The target was mitochondrial import inner membrane translocase subunit Tim10-B from Xenopus laevis.

Target sequence: MDPLKAQQLAAELEVEMMADMYNRMTGACHKKCVPPHYKEAELSKGESVCLDRCVSKYLDIHERMGKKLTELSLQDEELMKKMQQGVTST

Starting minibinder sequence: PPPLSSPSARFRAAFLTLLRFAKRHGPAAAGRMFDFFERLFGRAMDGEDVDVDEFERTIRRILQ

All structures and binding effects described here were computed, and none was measured.

## Mutant 1: F11L/A14Y/L18V

All three edits fell in binder helix 1. F11 had nestled among target M18, M21, Y22, M25 and L59, while A14 touched target H62 and L18 touched target M21 and H62. Predicted binding was probably worse than that of the starting design, which remained the current lead.

L11 lost target M18 and M25, V18 had no steady partner, and Y14 reached target M21 as well as H62. Shrinking two hydrophobic side chains may have cost more than the tyrosine added, although their effects could not be separated here.

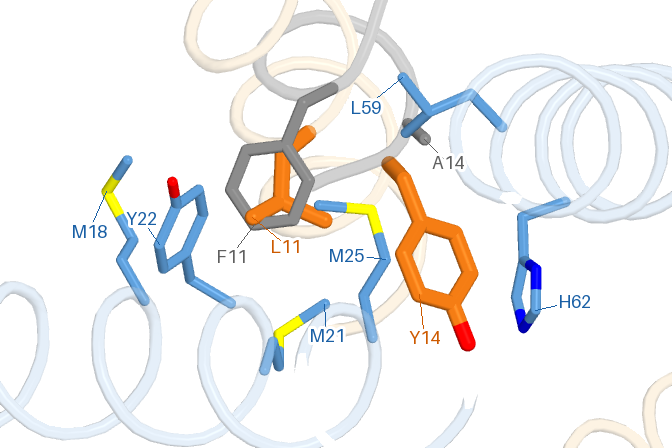
F11L and A14Y are shown with target M18, M21, Y22, M25, L59 and H62, with old side chains gray, new ones orange and target residues blue. Here and below, any dashes link polar atoms that lie close in one sampled model; the discussion ignores those that don't recur across predictions.

## Mutant 2: F11L

This edit alone removed the binder's aromatic ring from the methionine-rich patch around target Y22. According to the prediction, it made the binder worse at holding the target, and F11 stayed.

The complex could not be modelled reliably, so there were no new contacts to inspect. Flexible methionines fit well around a flat ring, and the smaller leucine probably covered this patch less completely.

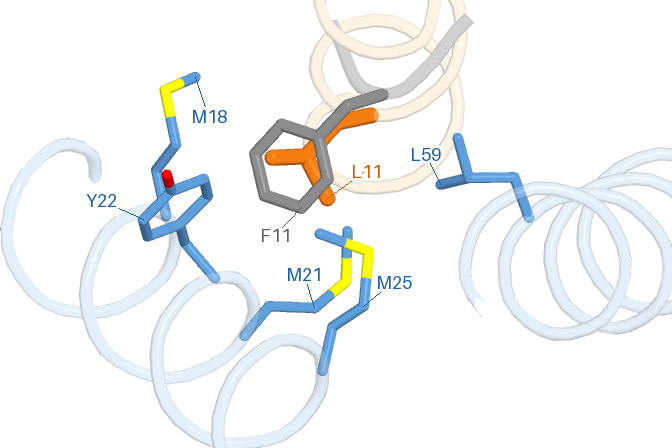
F11L is shown with target M18, M21, Y22, M25 and L59.

## Mutant 3: E56D

In binder helix 3, E56 had lain against target K68 and formed a salt bridge with it. With E56D introduced, the computed verdict for binding was essentially no change, and the current lead stood.

D56 preserved both interactions, suggesting that the flexible lysine could accommodate an acid one carbon shorter.

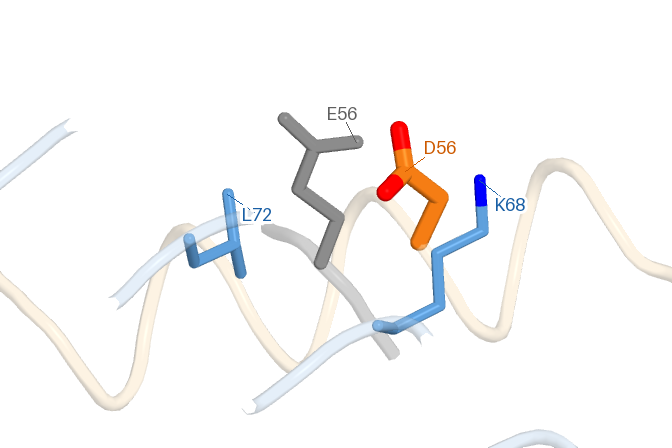
E56D is shown with target K68 and L72.

## Mutant 4: F41I

F41, in binder helix 2, had rested against target A28, K57 and Y58. Relative to the current lead, F41I was predicted to be slightly detrimental to binding and was dropped.

I41 kept target Y58 but exchanged A28 and K57 for H62 and M65, while binder F37 lost target Y58 and I61. The branched side chain may have settled differently and disturbed its neighbor one helical turn away.

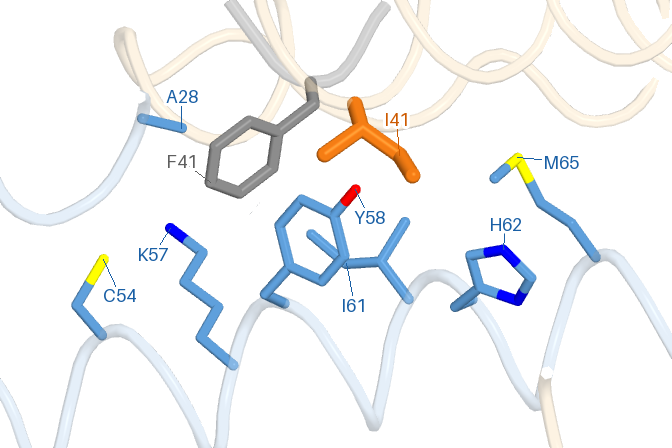
F41I is shown with target A28, K57, Y58, H62 and M65.

## Mutant 5: F34L

F34, also in binder helix 2, had contacted target M21. Relative to the current lead, F34L made the predicted interaction stronger, and this mutant became the current lead.

L34 lay against target R24, which also gained salt bridges to binder D35 and E38. Arginine offers both a hydrocarbon stem and a charged tip, so leucine plausibly covered the stem while leaving the acids room to reach the tip.

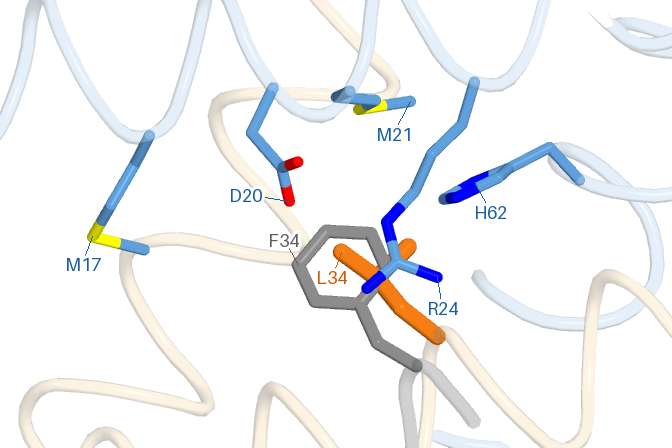
F34L is shown with target M17, D20, M21, R24 and H62.

## Mutant 6: R10H/R24Q/M33L

In binder helix 1, R10 had touched target L59 and paired with target D60 and E63, while the binder's own R24 paired with target E77. M33, in helix 2, had touched target L69. The edits gave a poorer predicted binder than the current lead and were set aside.

H10 and L33 retained the leucine contacts, but Q24 only grazed target S73 and E77, and all three salt bridges disappeared. Lost charge pairing was the likeliest cause, though no single edit could be blamed.

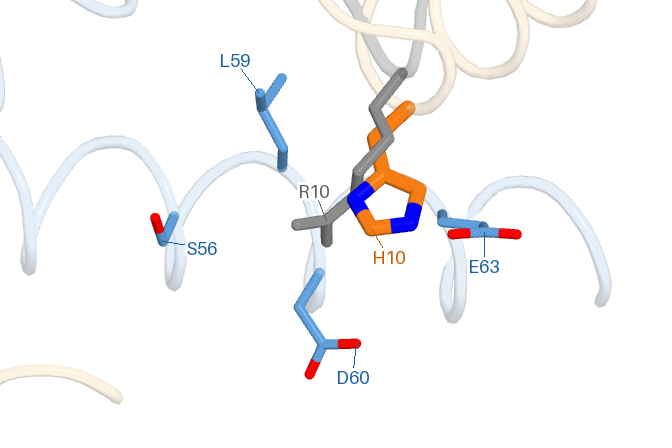
R10H is shown with target S56, L59, D60 and E63.

## Mutant 7: R10L/V50F

One edit replaced the binder arginine facing target L59, D60 and E63. The other enlarged V50, a binder loop residue beside target I61 and R64. Predicted binding was far worse than that of the current lead, so neither was kept.

No dependable model of the complex emerged to explain the drop. Leucine could not have supplied the salt bridges, and phenylalanine might have crowded the loop, but both explanations remained conjecture.

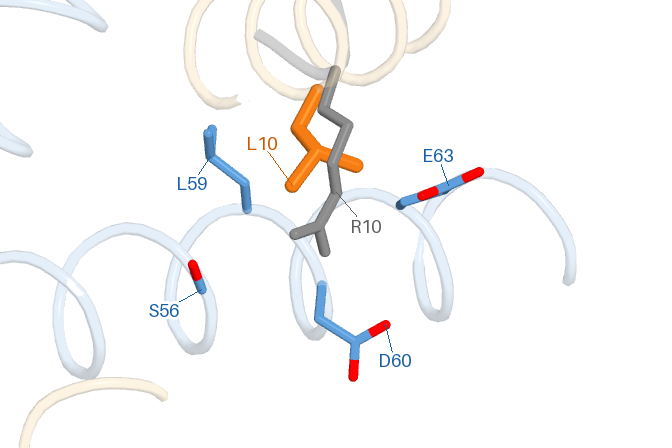
R10L is shown with target S56, L59, D60 and E63.

## Mutant 8: L18I/F37L/I59A

Each binder helix received one edit. L18 had contacted target M17 and M21, F37 had met target Y58, I61, H62 and M65, and I59 had reached target L69 and L72. According to the prediction, the binder was about as good as before at holding the target, and the current lead stayed.

I18 and A59 merely brushed their old partners, and L37 kept only target H62 and M65. New contacts elsewhere, including a hydrogen bond from binder E38 to target Y58, may have compensated.

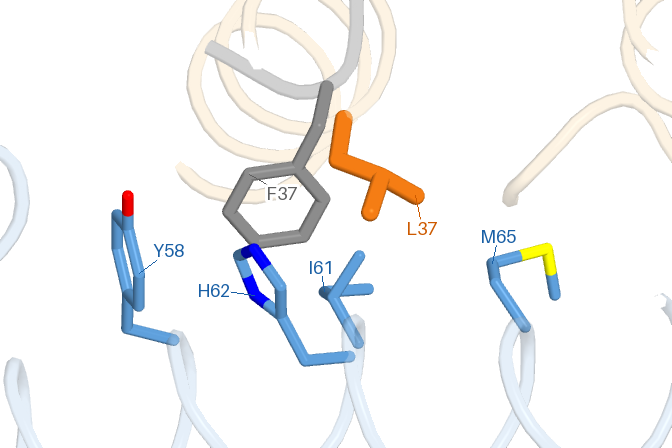
F37L is shown with target Y58, I61, H62 and M65.

## Mutant 9: F37V/I59A

Here valine replaced the binder ring facing target Y58, I61, H62 and M65, and alanine again replaced the isoleucine beside target L69 and L72. The computed verdict for binding was improvement, and both edits joined F34L in the current lead.

V37 retained target Y58, H62 and M65, whereas A59 made only glancing contacts. Binder M33 gained target H62 and M65, and binder H25 formed a hydrogen bond to target S73. The two smaller side chains may together have let neighboring residues approach the target.

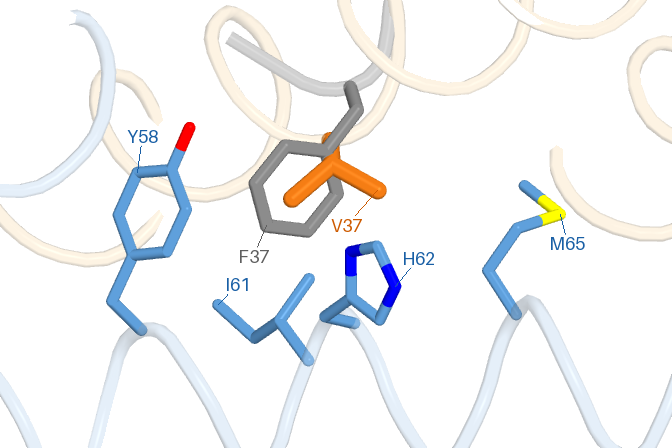
F37V is shown with target Y58, I61, H62 and M65.

## Mutant 10: F21W/V37L

F21, in binder helix 1, had leaned on target L69, and V37 on target Y58, H62 and M65. Enlarging both was predicted to be highly detrimental relative to the current lead, which was retained.

W21 still touched target L69, but L37 missed target Y58, as in mutant 8. The contacts just gained by binder M33 and H25 also vanished. Added bulk at either position, or both, may have undone the closer fit.

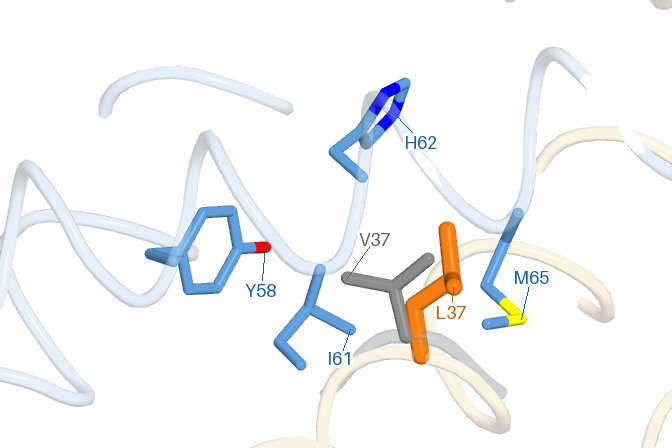
V37L is shown with target Y58, I61, H62 and M65.

## Mutant 11: A14V

The methyl group of A14, in binder helix 1, had touched only target H62. Relative to the current lead, A14V made the modelled interaction weaker and was discarded.

V14 reached target M21, L59, H62 and E63, yet binder M33, L34 and V37 lost target H62, M21 and Y58, respectively. Valine may have acted as a wedge, adding contacts of its own at the expense of helix 2.

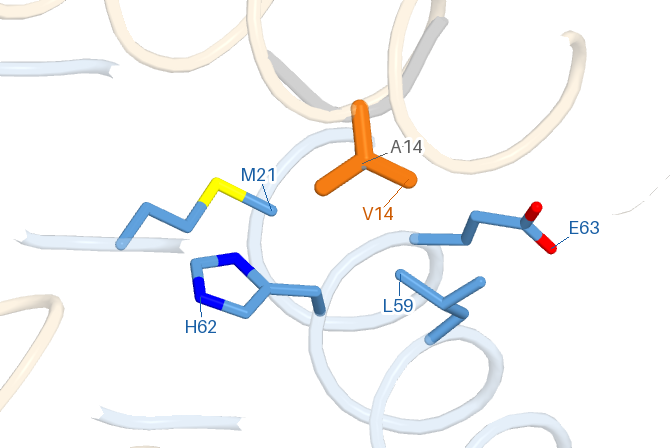
A14V is shown with target M21, L59, H62 and E63.

## Mutant 12: F41T/V52E/F55I

In the current lead, F41 had spanned target A28, C54, K57, Y58 and I61. In binder helix 3, V52 had lacked a steady partner, and F55 had touched target M65 and K68. The edits gave a far better predicted binder, and all three were carried forward.

T41 held target K57 and Y58, E52 formed a salt bridge with target R64, and I55 lay against target R64 and M65. Binder V37 also gained target I61, and binder M45 gained target C54 and K57. The new charge pair and more compact packing could both have helped, but no mutant isolated their contributions.

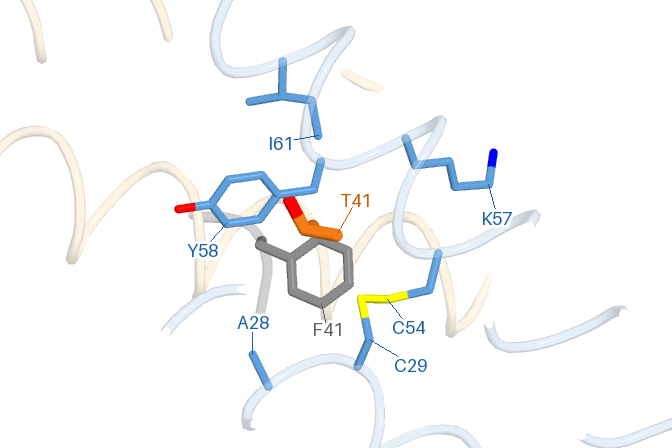
F41T is shown with target A28, C54, K57, Y58 and I61.

## Mutant 13: E38L/A44Y

In binder helix 2, E38 had lain along target R24 and formed a salt bridge with it, while A44 scarcely reached target K57 and I61. Predicted binding after E38L/A44Y was on par with that of the current lead, which stayed in place.

L38 gave up the charge pair but contacted target R24 and Y58. Y44 touched target K57 and formed a hydrogen bond to target R53. These gains may have roughly balanced the losses.

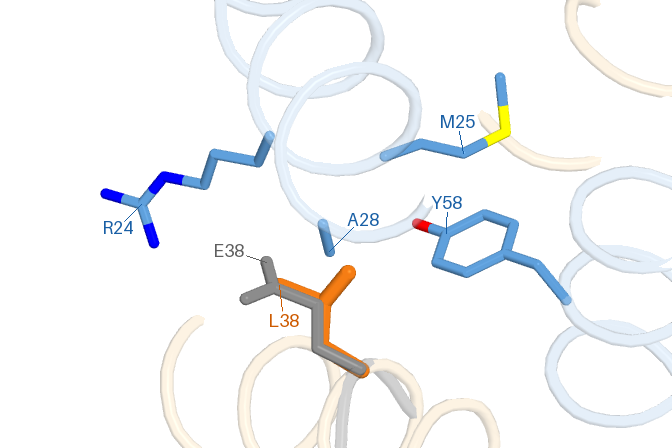
E38L is shown with target R24, M25, A28 and Y58.

## Mutant 14: F21V/F36A

Two binder rings were removed: F21 in helix 1, which had touched target L69, and F36 in helix 2, which had touched target M65. According to the prediction, the binder was not appreciably better or worse at holding the target, and the edits were not kept.

V21 still reached target L69, while A36 had no lasting contact. Neither ring seemed essential, perhaps because other binder residues also covered those partners.

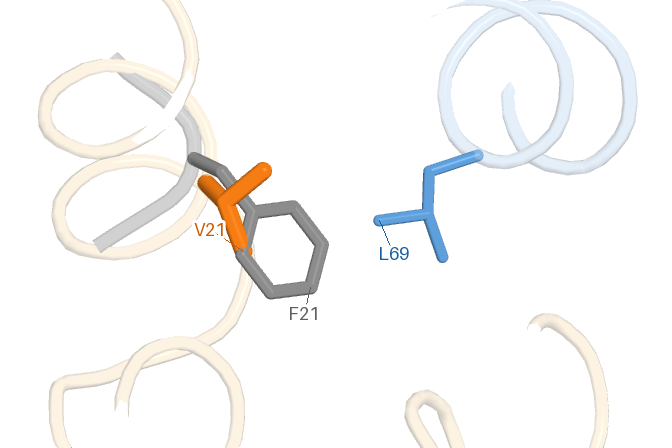
F21V is shown with target L69.

## What the predictions favor

The best design overall was mutant 12, which carried F34L/F37V/F41T/V52E/F55I/I59A. It was predicted to bind far better than the starting design, and its interface was modelled with confidence.

Final sequence: PPPLSSPSARFRAAFLTLLRFAKRHGPAAAGRMLDFVERLTGRAMDGEDVDEDEIERTARRILQ

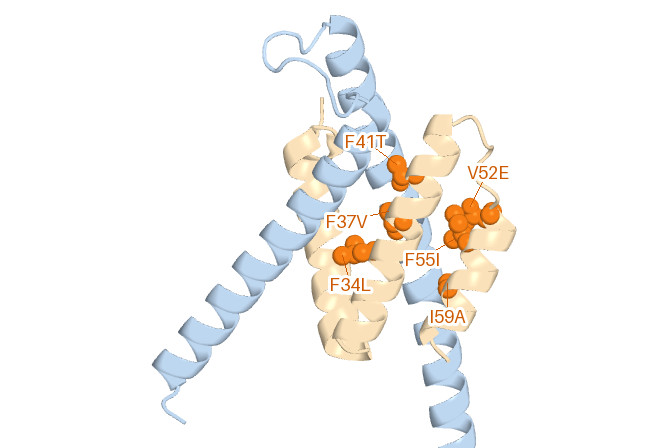
The whole final complex is shown with the target pale blue, the binder pale orange and side chains that differ from the start as orange spheres.

On binder helix 1, the predictions favor phenylalanine at position 11 against target M18, M21, Y22 and M25, and a small alanine at 14 opposite target H62. Binder F15 and L18 extended this hydrophobic face, though neither was tested alone.

On helices 2 and 3, they favor compact side chains: leucine at 34 against target R24, and valine at 37, threonine at 41, isoleucine at 55 and alanine at 59 along the target surface from K57 to L69. Of these, only the leucine's benefit was isolated.

Around this core, they favor complementary charges, with binder arginines at 10 and 24 facing target D60, E63 and E77, and binder acids at 35, 52 and 56 facing target R24, R64 and K68. This pattern rested mainly on contacts and combined edits, and the acid at binder position 38 was replaceable alongside A44Y.

The changes to avoid, by these predictions, are trading the ring at 11 for leucine, enlarging 14 and, more mildly, placing isoleucine at 41. Combinations that removed binder R10, or enlarged 21 and 37 together, were also disfavored.